# Designing a nanobody against an AcrR-family regulator

The target was an AcrR-family DNA-binding transcriptional regulator from Hyphomicrobiales.

Target sequence: MSITTRRARSENKKTLLREESVRRLTASAVRLIVEKGYHASTLQEIADGAGLTKGAIFFYFDSKENLLLNILDRAEMEIVDTLIEHLDTLQTTAAEKIAAFFRFTSQQGISRPYELLCLIKMSIEGRNSTELADKRVYQIYERIRGKLEEIVREGKSTGEFAPSLPSSEFASVIIAMHDGMMLEWHRRGKDIDGKILVRTVWKTILNGVVVKQPTEDDRATGRN

Starting nanobody, numbered sequentially along the chain: EVQLVESGGGLVEAGGSLRLSCVASGLTFRRYNMAWFRQVPGQEREFVSHISVRGSIIYYADSVKGRFTISRDNAKNAMYLQMNELKPDDTAVYYCAAQRFVGGVITPDDLADFWGQGTQVTVSS

Computed backbone of the complex, before any changes:
Amino acid sequence: MSITTRRARSENKKTLLREESVRRLTASAVRLIVEKGYHASTLQEIADGAGLTKGAIFFYFDSKENLLLNILDRAEMEIVDTLIEHLDTLQTTAAEKIAAFFRFTSQQGISRPYELLCLIKMSIEGRNSTELADKRVYQIYERIRGKLEEIVREGKSTGEFAPSLPSSEFASVIIAMHDGMMLEWHRRGKDIDGKILVRTVWKTILNGVVVKQPTEDDRATGRN
Amino acid sequence: EVQLVESGGGLVEAGGSLRLSCVASGLTFRRYNMAWFRQVPGQEREFVSHISVRGSIIYYADSVKGRFTISRDNAKNAMYLQMNELKPDDTAVYYCAAQRFVGGVITPDDLADFWGQGTQVTVSS
Repeated sequence: MSITTRRARSENKKTLLREESVRRLTASAVRLIVEKGYHASTLQEIADGAGLTKGAIFFYFDSKENLLLNILDRAEMEIVDTLIEHLDTLQTTAAEKIAAFFRFTSQQGISRPYELLCLIKMSIEGRNSTELADKRVYQIYERIRGKLEEIVREGKSTGEFAPSLPSSEFASVIIAMHDGMMLEWHRRGKDIDGKILVRTVWKTILNGVVVKQPTEDDRATGRN
Repeated sequence: EVQLVESGGGLVEAGGSLRLSCVASGLTFRRYNMAWFRQVPGQEREFVSHISVRGSIIYYADSVKGRFTISRDNAKNAMYLQMNELKPDDTAVYYCAAQRFVGGVITPDDLADFWGQGTQVTVSS
């Protein structure tokens, strides 16, 4: 028999307070990590940014390292899991799945401006922080790369991409261009049109690898 | 309906080992932090161990560190507790608990969303 009933109203109130406090601490930490780095971000600054105390950080997370690991787990759950589920359900070409990857991740960058940047930042800074954080970042990136490589192999098998396209390396190129795009968008801010940037990046990638078919205009003019 | 079903309890001699399992249904398991608690009749529930949604954060009560190992398999909707070097003081009903992930560590029983029915572990001297 399962126990599905929740406790009294006071416990529901405590749950909502915890959820709000955790959200505020996490948001403050993510922003500070992006802006000044993990090591340079103090627990006091994180707490201040959330309108809470250092005691709240210890109460909810036990340590700064656990706060970081919670940030990575949240980013994976909310962004990466959702991305992979989205790509898995699409009934379309491999090229369109790659475009969908860029559209999805750029939408995440608009609605969650710091979360993807934090992941990128920790892929470098994390190598000097903890073995657990390094492992989590590696696992997250490998899930994304593995999914993209699967899509590339799919496009090769259907003739959409050339059979000679190196699948693993091209998946890495997609990640590299995505992360570079996110960094350029962050650096330029309002001096660049983010939507145009995203579209230009994935169109450039696809124009380089999609096997072209003669156009209607090519056939009509007789120019081969 | 959410169900958490523990198994693997029983009677064991001191120094022995047991492996508890908790199988979940009716929830998206990968979105929940999981924990083990235990209770001796007449006493408050005692925290034993916690494992986060991806296994990245693991916490043990001081009384079980080095002897117990928590793990989870999100593909099987299952959590496990390997209990080695069991002592008579480990005798209790062991409960599986789930808390929806919003971040943080499961605190003793006040924020768990769901509980199992428990499995008895008895360690004889």

All structures and binding effects described here were computed, and none was measured.

## CDR3 and the target's N-terminal helix

The first variant combined Q99M, D109S and D110Y in the binder's CDR3, and it came out far behind the starting design in the prediction. Originally, D110 had formed a salt bridge with target K14, Q99 had only grazed target R18, and D109 had had no consistent partner. The variant could not be placed reliably on the target, so its new contacts were unknown. Losing the salt bridge may have contributed, but the three mutations could not be judged separately. The starting design remained the template, the running best on which each variant was built.

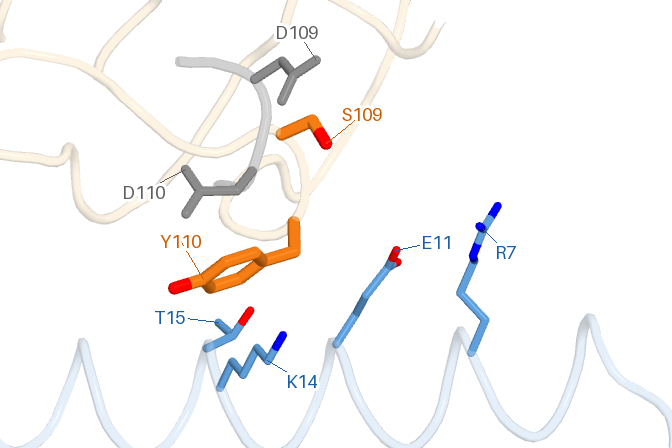
D110Y and D109S near target R7, E11, K14 and T15, with old side chains in gray, new ones in orange and target residues in blue. The close-ups each come from a single predicted structure, whose polar contacts are dashed; the description keeps to bonds found in a majority of the models.

V102S, also in CDR3, gave a predicted gain. The valine had rested against target E19, a hydrocarbon beside a charged group. Serine kept that contact and added a hydrogen bond to the glutamate, which suggested that a small polar side chain suited this neighbor better. This variant became the template.

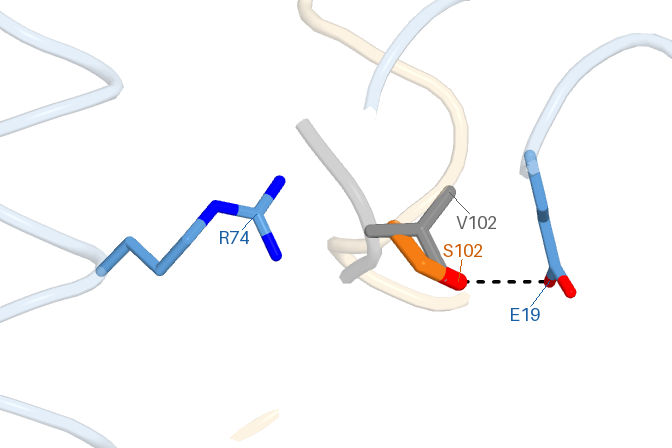
V102S with target E19 and R74.

R100K together with F101Y produced a large predicted loss. Binder F101 had lain across target N70, D73, R74 and M77. Tyrosine kept R74 and M77 and hydrogen-bonded to N70, but no longer lay against D73. At position 100, arginine's marginal contact with target E11 and E19 disappeared with lysine, and binder L111 also lost contact with target R18. The added hydroxyl may have disturbed the ring's seating, although the lysine could also have been responsible. Neither mutation was kept.

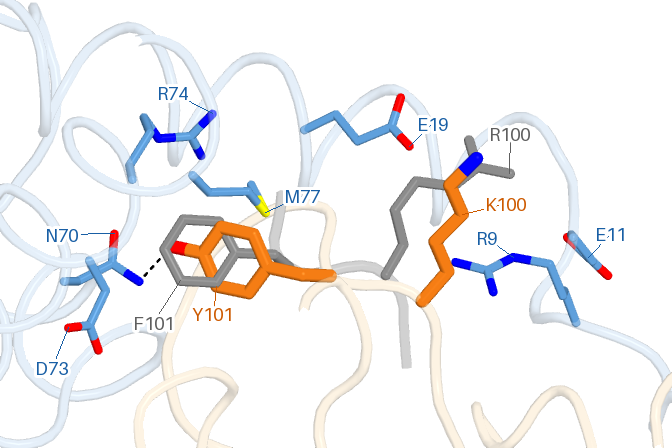
F101Y and R100K with target R9, E11, E19, N70, D73, R74 and M77.

## CDR1, CDR2 and the acidic helix

With R54Y in CDR2, the nanobody was expected to be a stronger binder. The arginine had formed salt bridges with target E76 and D81, but it had also put a positive charge close to target R136 and R143. Tyrosine kept the close contacts with target D73, E76 and R136, extended them to M77 and D81, and hydrogen-bonded to D81 and the M77 backbone. Next door, binder V53 gained contact with M77 as well.

In this patch of mixed charge, a neutral ring seemed to cover more surface while avoiding repulsion, enough to outweigh the lost salt bridges. Y54 joined the template.

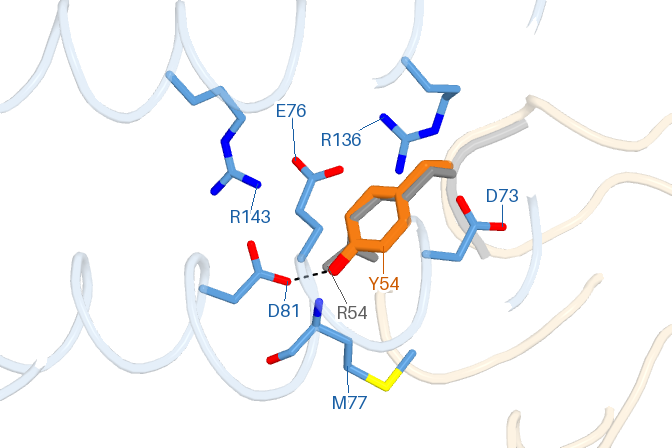
R54Y among target D73, E76, M77, D81, R136 and R143.

The next variant paired the reversal Y54R with D110E in CDR3, and it fell behind in the prediction. Arginine recovered its salt bridges, but again sat near target R136 and R143, and both it and binder V53 lost contact with target M77. Binder D110 had no regular partner in this template, and the longer glutamate only brushed target E11 and K14. The result agreed with the preference for tyrosine at 54, though some effect of D110E remained possible. The template stood.

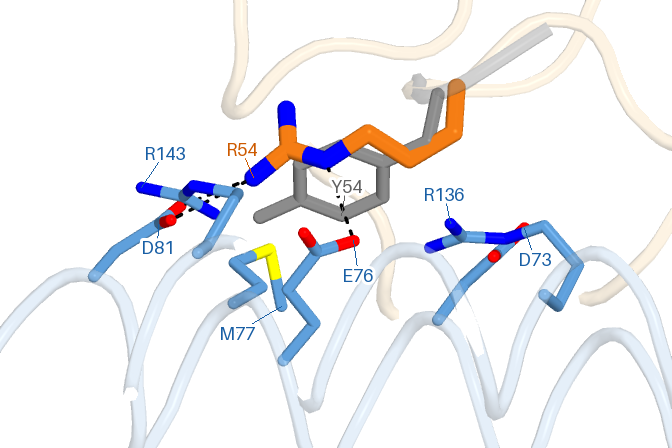
Y54R among target D73, E76, M77, D81, R136 and R143.

Combining R30S, Y54R and F101D led to a large predicted loss. In the template, R30 of CDR1 formed salt bridges with target D81 and E85, while the binder's Y54 and F101 rings both lay against target M77. The variant removed that charge and both rings, and placed an aspartate where it might have faced target D73. No trustworthy bound arrangement emerged, so these were only plausible causes. All three mutations were dropped.

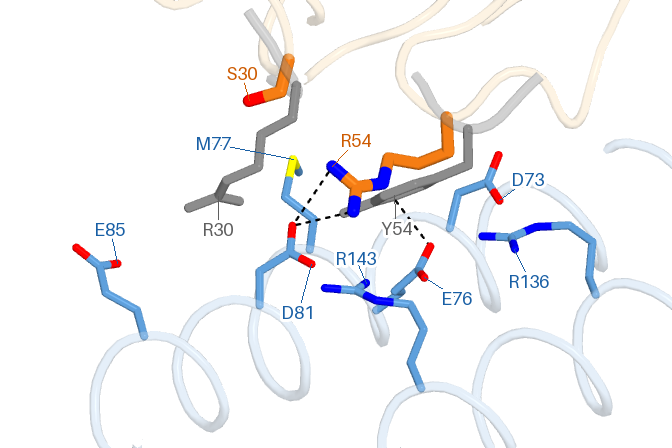
Y54R and R30S with target D73, E76, M77, D81, E85, R136 and R143.

A variant carrying R30Y in CDR1, with G103R and G104V in CDR3, was expected to be a much weaker binder. Tyrosine at 30 still touched target D81 and hydrogen-bonded to E85, but could not form salt bridges. Binder R103 paired with target E19 in place of the glycine's backbone hydrogen bond to target R18, and binder V104 settled against target V22 and F61.

However, the nanobody shifted on the target. Binder R100 lost a salt bridge to E19, and binder V105 lost both its contact with F61 and its backbone hydrogen bond to target Y60. Glycine permits tight turns and close approach, so the larger residues may have displaced the loop, though R30Y could have contributed too. The template was unchanged.

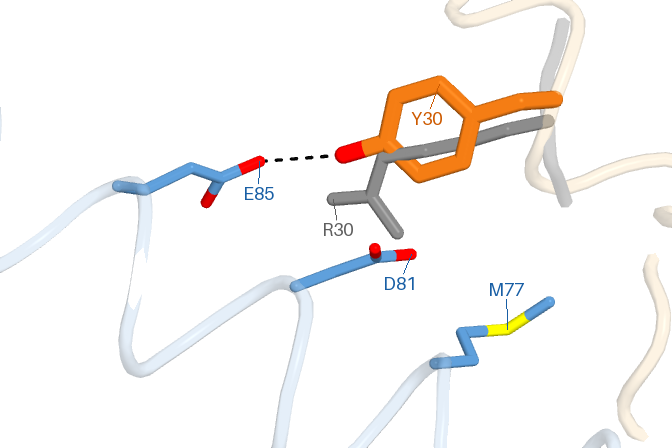
R30Y with target M77, D81 and E85.

## CDR3 and the target's aromatic patch

V105I, P108R and L111F, all in CDR3, together came out ahead in the prediction. Isoleucine preserved the valine's backbone bond to target Y60 and its contact with target F61. Arginine at 108 reached target F59, where proline had had no lasting contact. Binder L111 had merely skimmed target R7, whereas F111 lay against target R18, F59 and Y60 and made a backbone hydrogen bond to R18.

The nanobody shifted here too. Binder D110 gained a backbone bond to R18 and binder R31 a salt bridge with target E78, although binder D113 came close to the like-charged target E19. Broader coverage of the aromatic patch was a reasonable explanation, with no single mutation established as the cause. All three were carried forward.

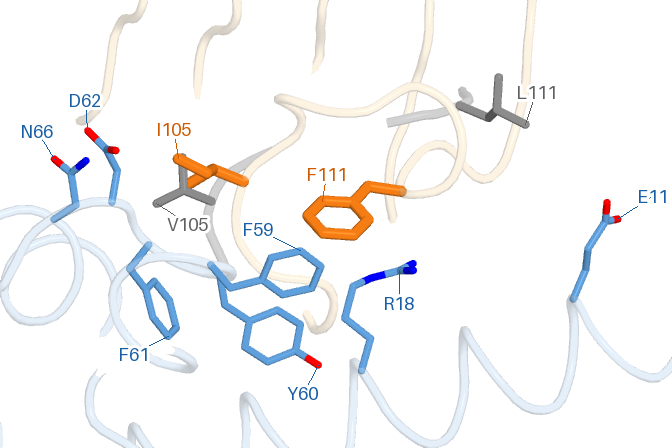
V105I and L111F with target E11, R18, F59, Y60, F61, D62 and N66.

## Around target D73 and D81

S52R in CDR2 and I106L in CDR3 jointly gave a predicted gain. Serine had hardly reached target D73, while the longer, positive arginine formed a salt bridge with it. Binder I58 gained contact with target N66 and L69, and binder F101 with target E78. In exchange, binder S56 lost its hydrogen bond to D73, and binder R30 and R31 lost their salt bridges with target E85 and E78, respectively.

Neither residue at 106 engaged the target consistently. That made R52 the likelier contributor, though an indirect effect of leucine was possible. Both entered the template.

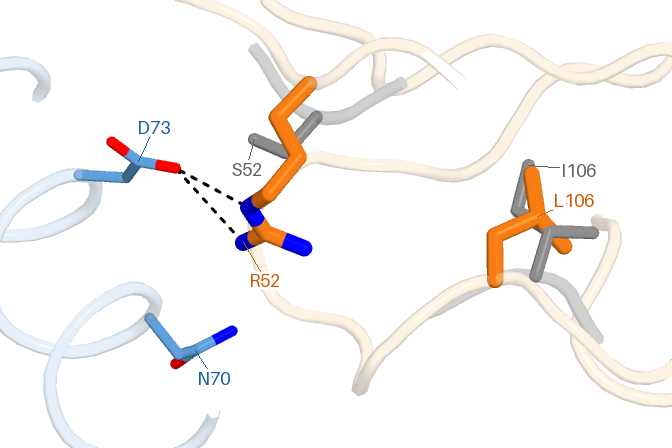
S52R and I106L with target N70 and D73.

Y54F came out about level in the prediction. Phenylalanine touched the same target residues, D73, E76, M77, D81 and R136, without the hydroxyl's hydrogen bonds. This suggested that the neutral ring supplied most of tyrosine's advantage over arginine. Salt bridges also returned between binder R30 and target E85 and between binder R100 and target E19, which may have offset a small cost. The template kept Y54.

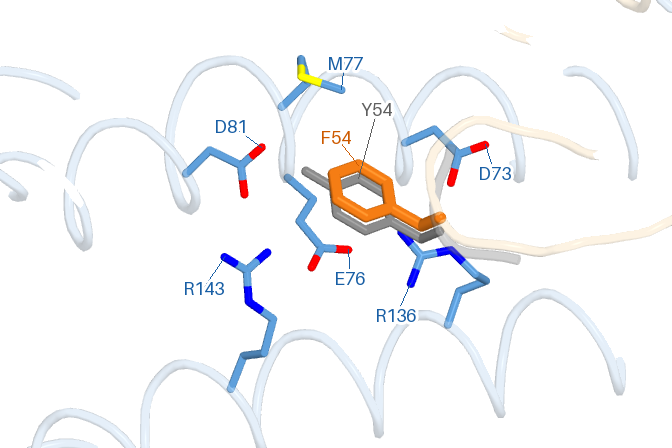
Y54F among target D73, E76, M77, D81, R136 and R143.

Two reversals, R52S and R108P, left the design far behind in the prediction. Serine gave up the salt bridge with target D73, and proline gave up the contact with target F59. The nanobody moved, with binder Y54 losing its close contact with target D81 and binder I58 leaving target N66 and L69. Renewed bonds from binder S56 to D73 and from binder R30 to target E85 apparently did not compensate. At least one of the two arginines therefore seemed important, and both stayed.

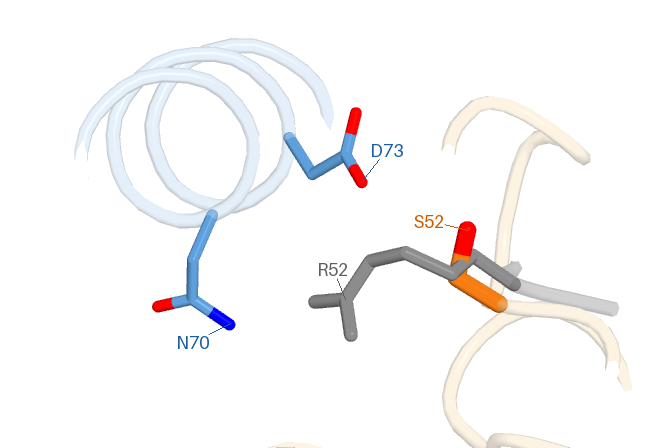
R52S with target N70 and D73.

R30S on its own was expected to make a weaker binder. The arginine had formed a salt bridge with target D81, whereas the short, neutral serine only grazed target M77. CDR2 contacts also rearranged, with binder S56 and I57 engaging the target as I58 let go. This single mutation supported the value of a long, positive side chain facing D81, and R30 was retained.

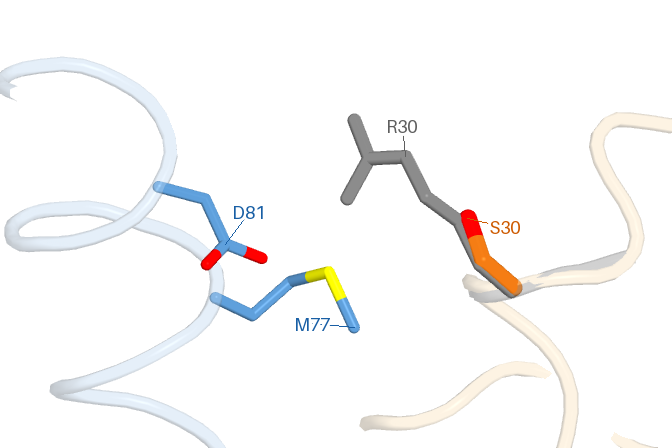
R30S with target M77 and D81.

## The loops facing target F59 to L69

V53I in CDR2 with I105R in CDR3 brought a large predicted loss. Isoleucine at 53 touched target D73 and M77, just as valine had. Arginine at 105 kept the backbone bond to target Y60 and added a salt bridge with target D62 and a hydrogen bond to the target's F59 backbone, but it abandoned isoleucine's contacts with target F61 and N66. Binder Y59 lost its hydrogen bond to D62, and binder I58 again left N66 and L69.

The new polar bonds may have been a poor trade for hydrophobic contact with F61, although V53I was not tested alone. Neither mutation was adopted.

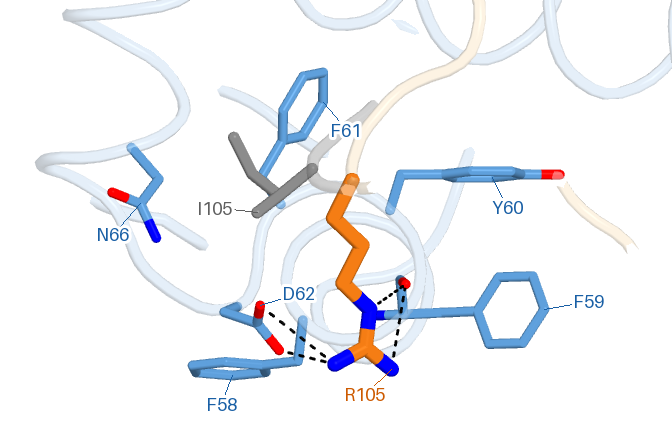
I105R with target F58, F59, Y60, F61, D62 and N66.

The CDR3 pair S102Y and F111R was expected to bind much more weakly. In this template, binder S102 touched the target only lightly, and tyrosine pressed against target E19. Arginine at 111 still contacted target R18 and F59, but lost target Y60 and the backbone bond to R18, while placing its charge beside R18's own. Repulsion was a plausible cause, though the bulk at 102 may also have mattered. The template was kept.

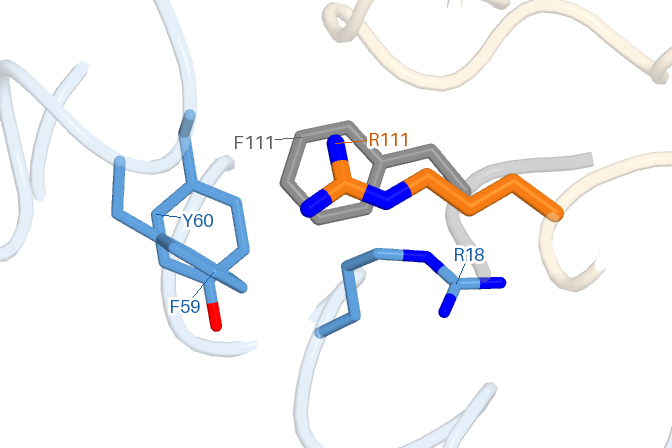
F111R with target R18, F59 and Y60.

R30Y, I58L and F111L, spread over the three CDRs, came out far behind in the prediction. Tyrosine at 30 lost the salt bridge with target D81. Leucine at 58 did not maintain isoleucine's contacts with target N66 and L69, and target D62 hydrogen-bonded to binder T107 instead of binder Y59. Leucine at 111 retained phenylalanine's partners, target R18, F59 and Y60, so the contacts offered no explanation at that position. The changes at 30 and 58 were the more visible suspects, and all three mutations were discarded.

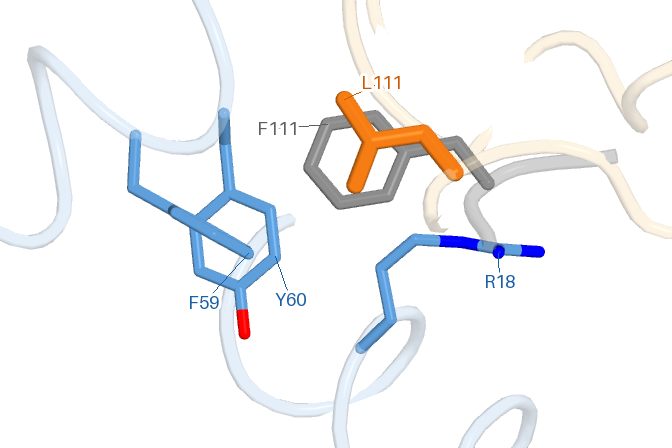
F111L with target R18, F59 and Y60.

## The complete interface

The best design overall was the template established by S52R and I106L, which also carried R54Y, V102S, V105I, P108R and L111F. It was expected to be a much stronger binder than the starting nanobody, and its interface was modelled with confidence.

Final sequence: EVQLVESGGGLVEAGGSLRLSCVASGLTFRRYNMAWFRQVPGQEREFVSHIRVYGSIIYYADSVKGRFTISRDNAKNAMYLQMNELKPDDTAVYYCAAQRFSGGILTRDDFADFWGQGTQVTVSS

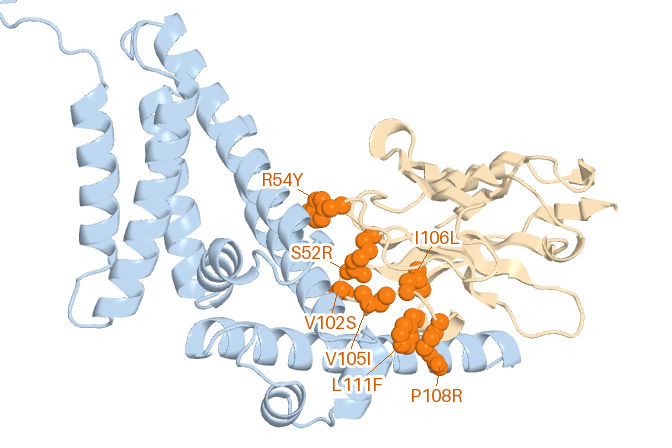
The whole final complex, with the target in pale blue, the binder in pale orange and the side chains that differ from the start as orange spheres.

## What the predictions favored on this target

Along the acidic helix, the predictions favored arginine at binder position 30, facing target D81, and, with less direct evidence, at 52, facing target D73. Position 54, close to the target's own R136 and R143, did better with a neutral ring, either tyrosine or phenylalanine. Binder V53 and F101 completed the cover over target M77, while binder I58 and Y59 engaged the stretch from target D62 to L69.

In CDR3, the favored arrangement had a small polar residue at 102, glycines at 103 and 104, and a branched hydrophobic residue at 105, lying against target F61 and backbone-bonded to target Y60. Binder R108 and F111 covered target F59, with F111 also reaching target R18 and Y60. Apart from serine at 102, these preferences rested on combined mutations and were less certain.

The predictions argued against arginine beside the target's arginines, as at binder positions 54 and 111, against bulk in the glycine pair, and against trading hydrophobic contact at 105 for charge. A new salt bridge alone did not ensure a predicted gain. The favored designs paired charges while keeping the surrounding loops seated on the target.